Client: Which surface does the nanobody cover on this SH3 domain-containing protein from Pleosporales?
Target: MSNTPRRPRLQPRPIRVKAIHAFSAQRSSELSLSPGDEIVVCEINEIGWTFGRCLANGRSGWFPITYTEDVGVEMTLERL
Starting nanobody: QVQLVESGGGSAQPGGSLRLSCAVSGSISIILRLGWFRQAPGKQRELVARIRNLDDSTNYADSVKGRFTISRDNGWNTVYLQSNSLKPEDSAVYYCNVRAVLSSTPGIDYYWGQGTQVTVSS

The two are predicted to dock like this:
Amino acid sequence: MSNTPRRPRLQPRPIRVKAIHAFSAQRSSELSLSPGDEIVVCEINEIGWTFGRCLANGRSGWFPITYTEDVGVEMTLERL
Amino acid sequence: QVQLVESGGGSAQPGGSLRLSCAVSGSISIILRLGWFRQAPGKQRELVARIRNLDDSTNYADSVKGRFTISRDNGWNTVYLQSNSLKPEDSAVYYCNVRAVLSSTPGIDYYWGQGTQVTVSS
Repeated sequence: MSNTPRRPRLQPRPIRVKAIHAFSAQRSSELSLSPGDEIVVCEINEIGWTFGRCLANGRSGWFPITYTEDVGVEMTLERL
Repeated sequence: QVQLVESGGGSAQPGGSLRLSCAVSGSISIILRLGWFRQAPGKQRELVARIRNLDDSTNYADSVKGRFTISRDNGWNTVYLQSNSLKPEDSAVYYCNVRAVLSSTPGIDYYWGQGTQVTVSS
């Protein structure tokens, strides 16, 4: 007889995403993506445009979140 | 906020089929990814199948390839898992999962359903 497995309520973690599709910036405010780029997400608006910083080159800008995937897919299994 | 409600679980004989459904509702702006995970007693929860918004690309656990098919409706309100050629090792609680952008509080988050039991006789 054991309790349902518990995960501590964690503080918000910085969101990191990885590009899964190329995106070419159309404006200076946007961040171009190459597949495999890892980006630290700073902000996302309600329609999915996301501001972040690419770790490989240090550039920042807006990009579409749908062109990315979360980093560490296995880590999502521990959110219970 | 966001609710996921699974259905379609139950008992099956080896070689049988079940179709799982997950109804997704709530203050969601964009569904990024929908998927099915499962957890057998004493084991870690594992990915079964998922489908991505960008291009409808799918990923399957090796143990279910060729037997299970994930699909969704046009509006991303429901995700399905057609589970064919069931085996006793497929017995588990199956959970629906969503990765989404929320409309009421901008941010990316993950939500889980309550789970539905699938039991395949040995």

Consultant: It covers a greasy patch around the target's Ile44 and Ile65, an acidic strand bearing Glu69 and Asp70, and loops carrying Ile20, His21 and Glu46. It also reaches the C-terminal tail. Numbering is sequential along each chain, with no antibody scheme. All structures and binding effects here are computed, not measured.

Client: What does V101N+G107L do in the binder's CDR3?

Consultant: It gives a far poorer predicted binder. Val101 rests on the target's Ile44 and Gly107 grazes it, but the mutant has no reliable placement. Polar asparagine may suit that greasy spot badly, or leucine may crowd the loop.

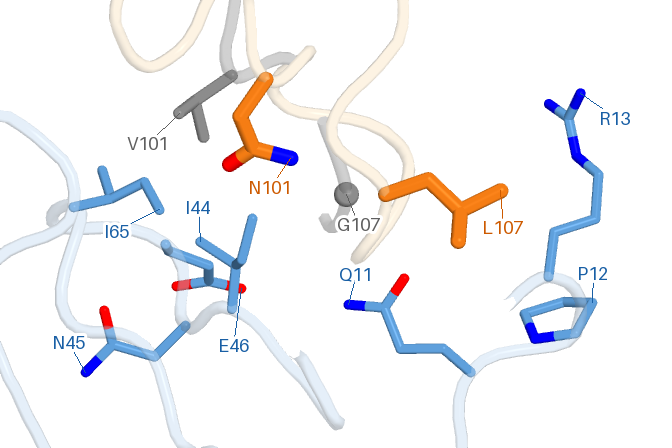
V101N+G107L near target Ile44, Glu46 and Ile65, with old side chains gray, new ones orange and target residues blue. These views use one predicted model apiece and draw its polar contacts as dashes; the description keeps to bonds found in a majority of the models.

Client: And I30F+P106Y, in CDR1 and CDR3?

Consultant: Binding is predicted to diminish. Ile30 lies against the target's Ile47, and Pro106 against Asn45 and Glu46. The mutant's position is uncertain, perhaps because aromatic rings are too bulky there.

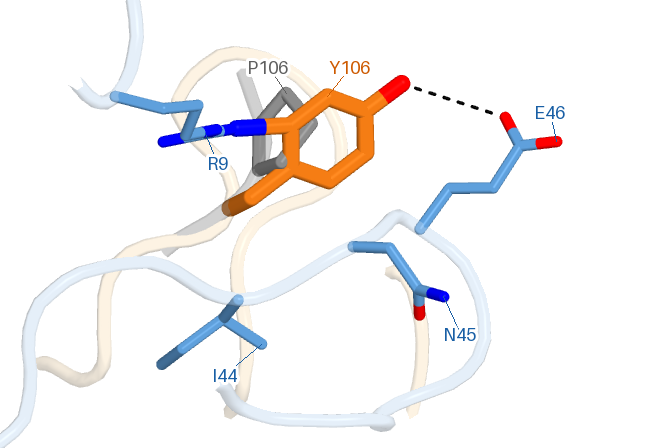
P106Y beside target Ile44, Asn45 and Glu46.

Client: How about R52H+L102N?

Consultant: This is expected to be a weaker binder. CDR2's Arg52 touches the target's Ile20 and forms a salt bridge with Glu69, while CDR3's Leu102 only brushes Glu46. No dependable arrangement emerges; shorter, mostly neutral histidine may not replace arginine's contacts.

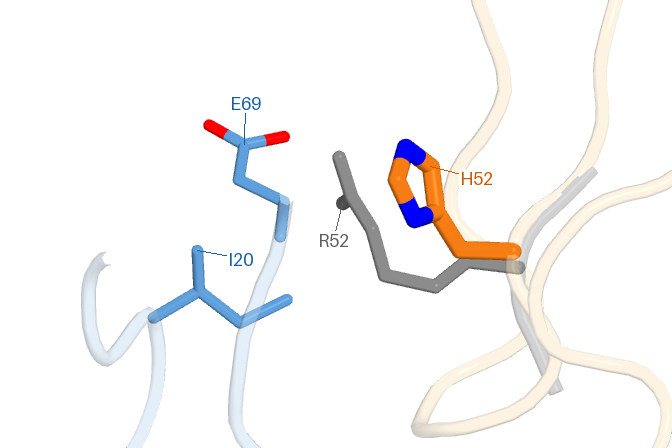
R52H with target Ile20 and Glu69.

Client: What happens with R33P+I108F?

Consultant: The modelled interface deteriorates sharply. CDR1's Arg33 pairs with the target's Glu69 and Asp70, and CDR3's Ile108 nestles against Ile44 and Ile65. Proline removes the charge and phenylalanine reshapes the hydrophobic fit, so either could explain why the mutant finds no settled position.

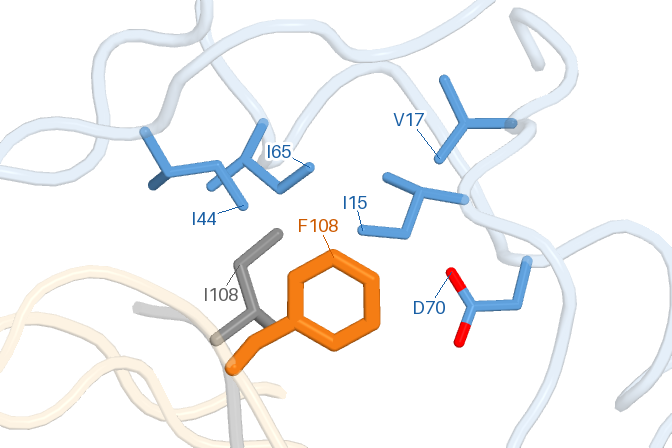
I108F among target Val17, Ile44 and Ile65.

Client: What about R50F+D109Y, in CDR2 and CDR3?

Consultant: That is a better predicted binder, and becomes the best design so far. Arg50 has no lasting contact, and Phe50 just skims the target's Glu69. Tyr109 gives up aspartate's salt bridge with Arg79 and finds no steady partner. The binder shifts, bringing its Arg99 against Glu69, Tyr110 against Leu80 and Trp112 against Leu77, so the benefit may be indirect.

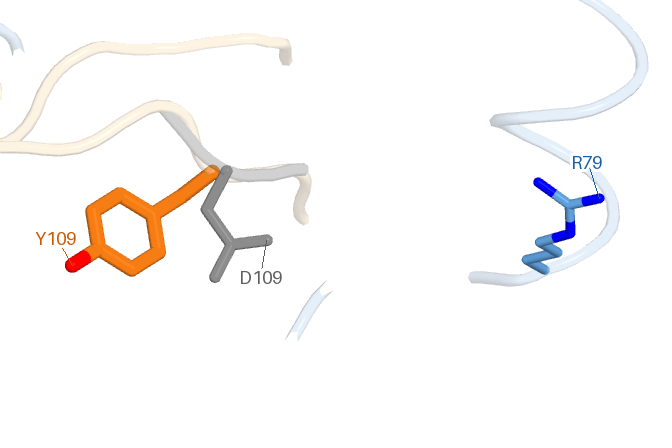
D109Y beside target Arg79.

Client: On that background, what does V101R+Y110V do?

Consultant: It is predicted to diminish binding greatly. Val101 touches the target's Ile44 and Glu46, while CDR3's Tyr110 hydrogen-bonds to Asp70 and leans on Thr76 and Leu80. The mutant cannot be placed reliably. Valine lacks tyrosine's hydroxyl and reach, and arginine may be too large for position 101.

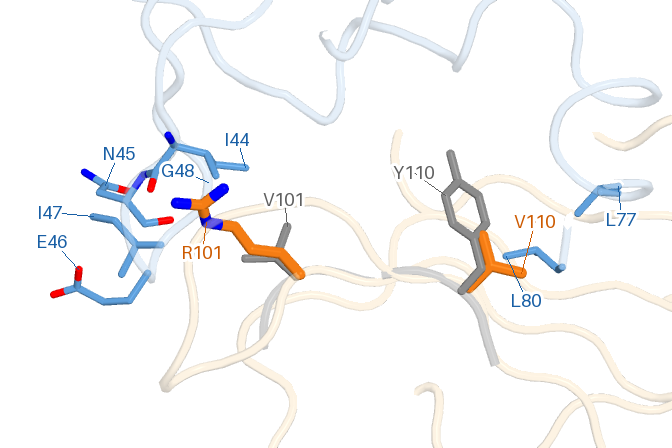
V101R+Y110V overlaid on the earlier pose, near target Ile44, Glu46 and Leu80.

Client: And S29T+L54D?

Consultant: Expect a much weaker binder. CDR1's Ser29 hydrogen-bonds to the backbone of the target's Glu46, and CDR2's Leu54 sits against Ile20, His21 and Tyr67. The binding mode becomes uncertain. Burying aspartate's charge there is plausibly costly, though threonine may contribute.

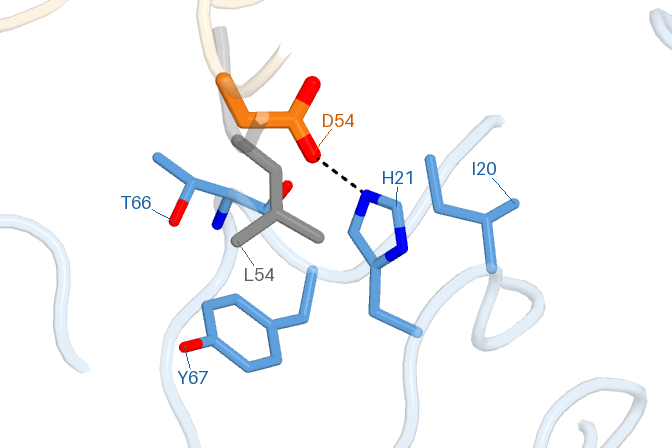
L54D facing target Ile20, His21 and Tyr67.

Client: How does R99N+P106Y fare?

Consultant: The modelled interface deteriorates badly. CDR3's Arg99 lies along the target's Glu69 and forms a salt bridge with Asp70, which neutral asparagine cannot do. Pro106, against Asn45 and Glu46, is replaced too, and no trustworthy pose remains to separate the effects.

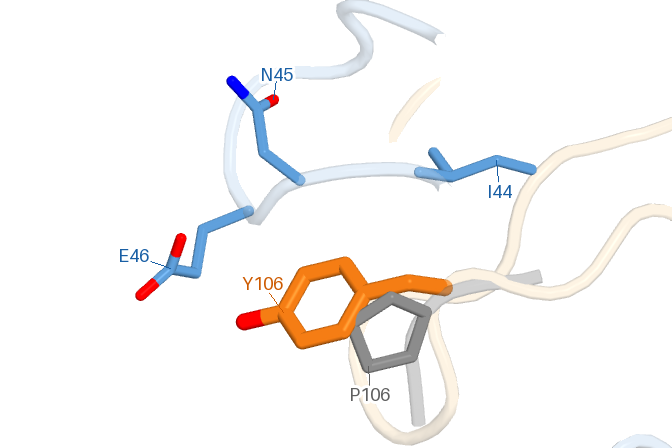
P106Y near target Ile44, Asn45 and Glu46.

Client: What of I108F+Y110R?

Consultant: It is a far poorer predicted binder, with no clear placement. Ile108 may fit the target's Ile44 and Ile65 better than a rigid ring does. Arginine could in principle pair with Asp70, but lacks Tyr110's flat face for Thr76 and Leu80.

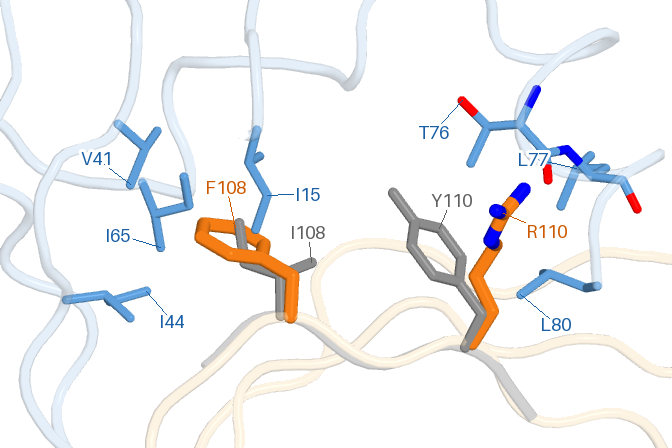
I108F+Y110R overlaid on the earlier pose, near target Ile44, Ile65, Thr76 and Leu80.

Client: And R33S+R52S?

Consultant: Predicted binding falls steeply. Both arginines form salt bridges with the target's Glu69, and Arg33 also reaches Asp70. Small, neutral serines probably leave this acidic strand poorly matched, and the mutant has no convincing pose.

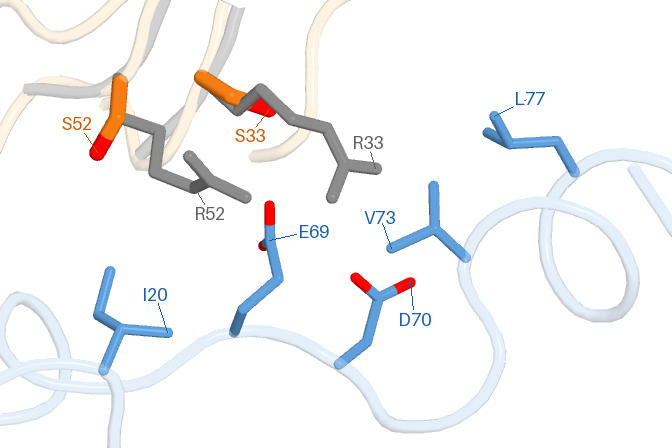
R33S+R52S overlaid on the earlier pose, near target Ile20, Glu69 and Asp70.

Client: What does R33F+Y110Q give?

Consultant: A much weaker binder is expected. Arg33 and Tyr110 both engage the target's Asp70, by salt bridge and hydrogen bond respectively. Phenylalanine has no charge and glutamine no ring, and either loss could leave the binder's position as ill-defined as it is here.

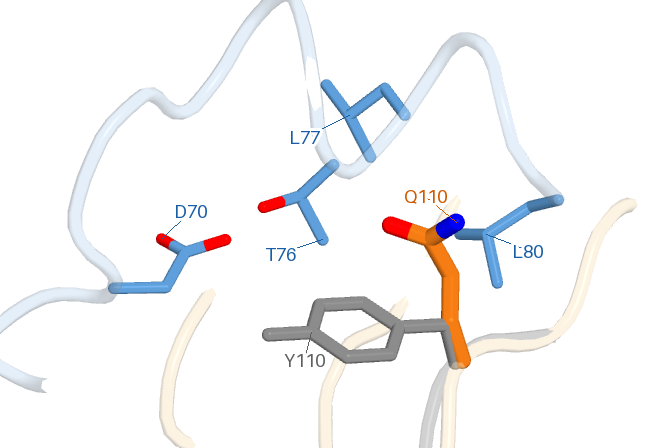
Y110Q overlaid on the earlier pose, near target Asp70, Thr76 and Leu80.

Client: How about L32N+R33M, both in CDR1?

Consultant: The modelled interface deteriorates severely, with no stable placement. Leu32 covers Ile65 and Thr66 on the target's short helix, where asparagine offers less hydrophobic surface. Methionine keeps much of Arg33's length but loses the charge that suits Glu69 and Asp70.

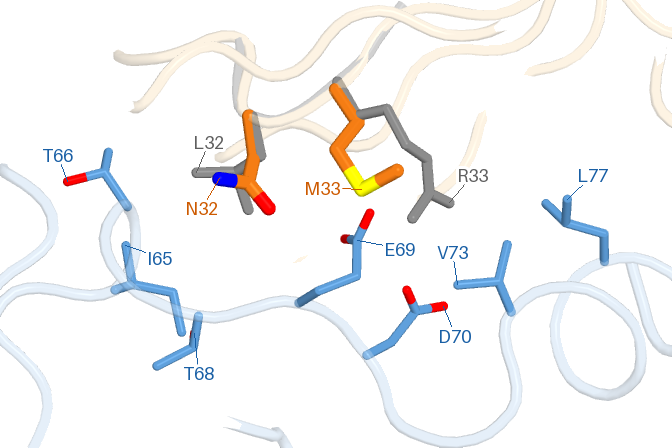
L32N+R33M overlaid on the earlier pose, near target Ile65, Thr66, Glu69 and Asp70.

Client: And R52W+S57R, both in CDR2?

Consultant: This is predicted to boost binding greatly, making it the best design so far. Trp52 trades arginine's salt bridge for a hydrogen bond to the target's Glu69 and lies against Ile20 and Met75. Where Ser57 has no regular partner, Arg57 hydrogen-bonds to the backbones of Ile20 and Thr76. The binder shifts: its Phe50 meets Val73, and Asn59 and Arg99 gain backbone hydrogen bonds, although Arg33 releases Asp70 and some tail contacts go. The broad ring and long arginine seem to link the Ile20 loop with the tail, but neither can be credited alone.

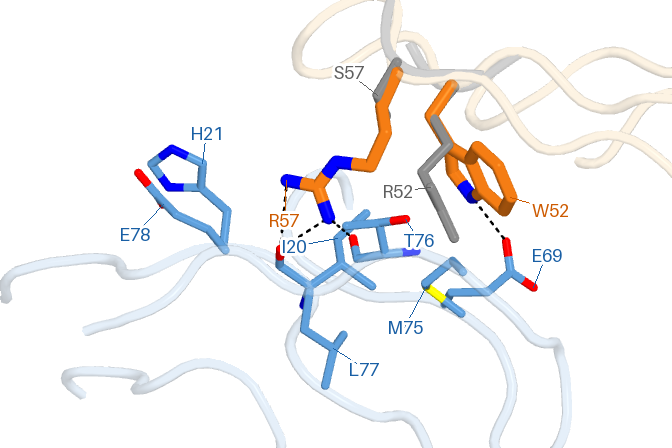
R52W+S57R with target Ile20, Glu69, Met75 and Thr76.

Client: From there, what does N53R+P106R do?

Consultant: It yields a poorer predicted binder. CDR2's Asn53 has no steady contact, and Arg53 merely grazes the target's Thr66. Position 106 leaves Asn45 and Glu46 for Ile44, an unpromising partner for a charge. The binder shifts, and its Tyr110 and Tyr111 meet the target's Gln11 and Pro8, apparently without compensating.

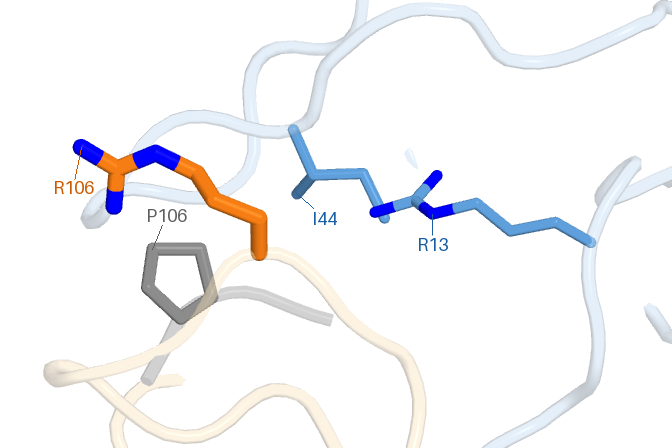
P106R near target Arg13 and Ile44, with the old binder overlaid on the new pose.

Client: What about G107T+Y109D?

Consultant: Binding is predicted to diminish markedly, and the pose becomes doubtful. Gly107 only skims the target's Ile44, and Tyr109, here reverted to aspartate, has no stable contact. Contacts explain little; the loop's shape may depend on glycine's flexibility or on the tyrosine.

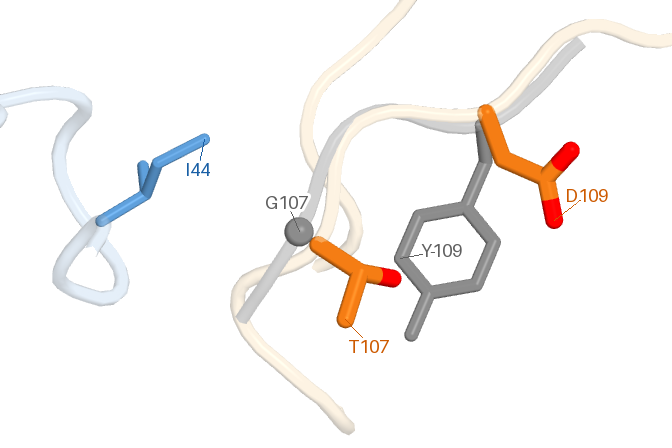
G107T+Y109D overlaid on the earlier pose, near target Ile44.

Client: And S103D+P106L, in CDR3?

Consultant: That is expected to be a far weaker binder. Asp103 brushes the target's Glu46 as serine does, bringing like charges close. Leu106 exchanges proline's contacts with Asn45 and Glu46 for a backbone hydrogen bond to Arg13. The binder's Arg33 regains Asp70, but repulsion or lost loop rigidity may outweigh that.

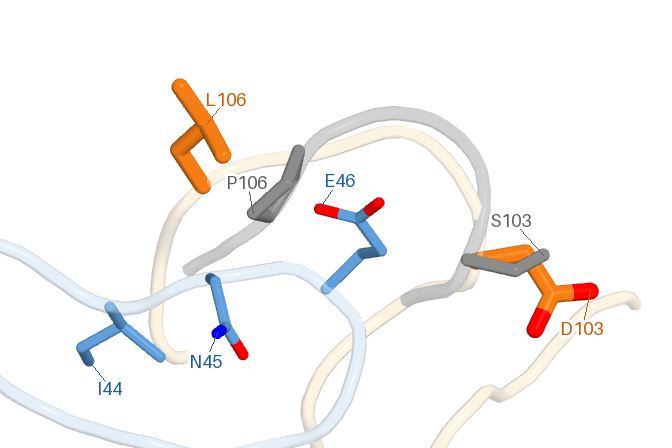
S103D+P106L near target Ile44, Asn45 and Glu46, with the old binder overlaid on the new pose.

Client: How does F50R+Y111G fare?

Consultant: The modelled interface improves, so this is now the best design so far. The restored Arg50 hardly reaches the target's Val73, where phenylalanine rests, and neither Tyr111 nor Gly111 in CDR3 has a steady contact. The binder also loses Ile30's contact with Ile47, Trp52's packing against Glu69 and Arg99's hydrogen bond to Thr68. The contacts don't explain the gain.

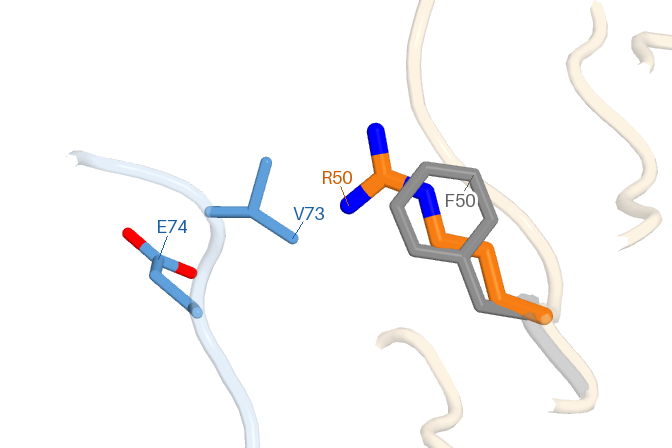
F50R beside target Val73 and Glu74.

Client: What does L32M+L54Y do to that design?

Consultant: It makes a much poorer predicted binder. Met32 keeps leucine's contacts with the target's Ile65 and Thr66. Tyr54 stays against His21 and Tyr67 and adds a hydrogen bond to His21, while the binder's Arg99 regains Thr68. Yet both position 54 and Arg57 stop packing against Ile20, which may matter more.

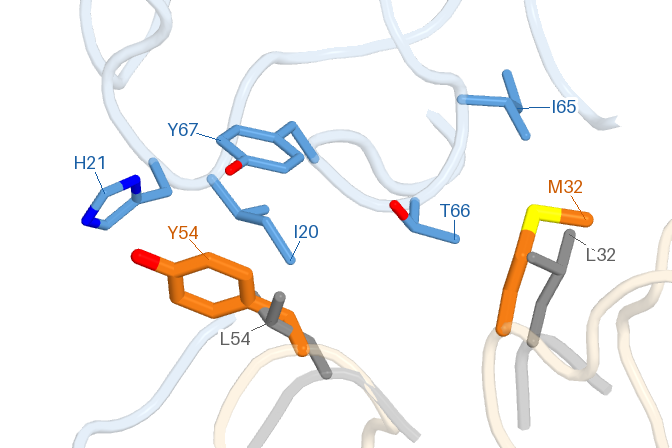
L32M+L54Y with target Ile20, His21, Ile65, Thr66 and Tyr67.

Client: And S29T+R50Y?

Consultant: The modelled interface deteriorates substantially. Thr29 keeps serine's hydrogen bond to the backbone of the target's Glu46 and also touches Ile47, while Tyr50, like arginine, only skims Val73. The binder shifts and its Val101 leaves Glu46, but these modest changes don't readily explain so large a drop.

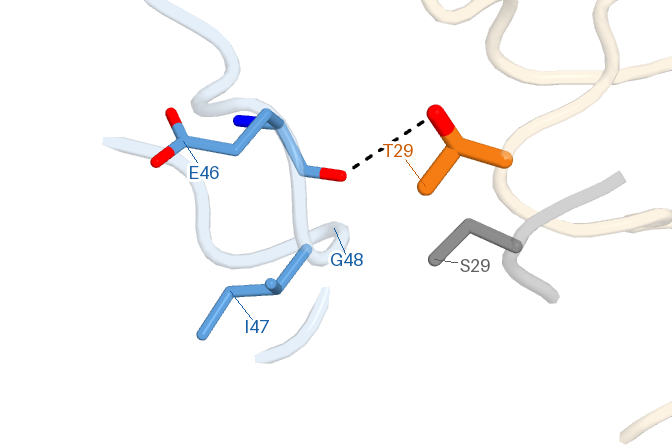
S29T beside target Glu46, Ile47 and Gly48.

Client: Which design is best overall?

Consultant: The one carrying R52W+S57R+D109Y+Y111G, with position 50 back to arginine. It is a far better predicted binder than the start, and its interface is modelled with confidence.
Final nanobody: QVQLVESGGGSAQPGGSLRLSCAVSGSISIILRLGWFRQAPGKQRELVARIWNLDDRTNYADSVKGRFTISRDNGWNTVYLQSNSLKPEDSAVYYCNVRAVLSSTPGIYYGWGQGTQVTVSS

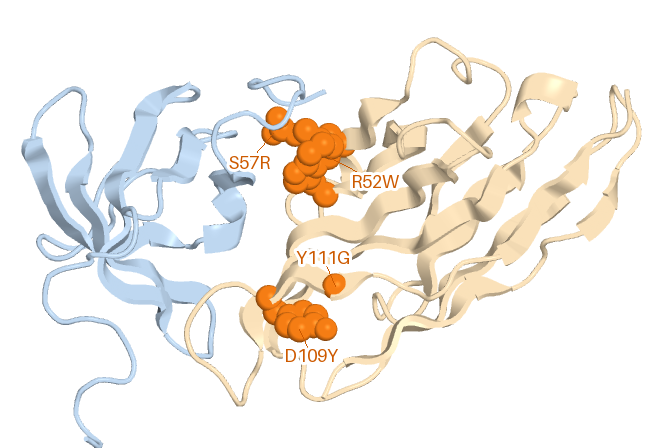
The final complex, with the target pale blue, the binder pale orange and side chains differing from the start as orange spheres.

Client: So what does this target want from a binder?

Consultant: The predictions favor positive charge and hydrogen-bond donors along the target's Glu69 and Asp70, supplied by the binder's Arg33, Arg99 and Tyr110. They favor aliphatic side chains beside that strand: Leu32 and Ile108 over the Ile44 and Ile65 patch, and Leu54 against Ile20, His21 and Tyr67. Small Ser29 and Val101 suit the Glu46 loop. The largest predicted gain pairs Trp52, against Glu69 and Met75, with Arg57, reaching the backbones of Ile20 and Thr76.

The predictions argue against removing Arg33 or Arg99, replacing Tyr110, Pro106 or Gly107, or putting polar or bulkier residues at those aliphatic positions. Since the mutations come in pairs, each single-position preference is an inference. Extra hydrogen bonds alone are no assurance of better predicted binding, especially when hydrophobic contact is lost in exchange.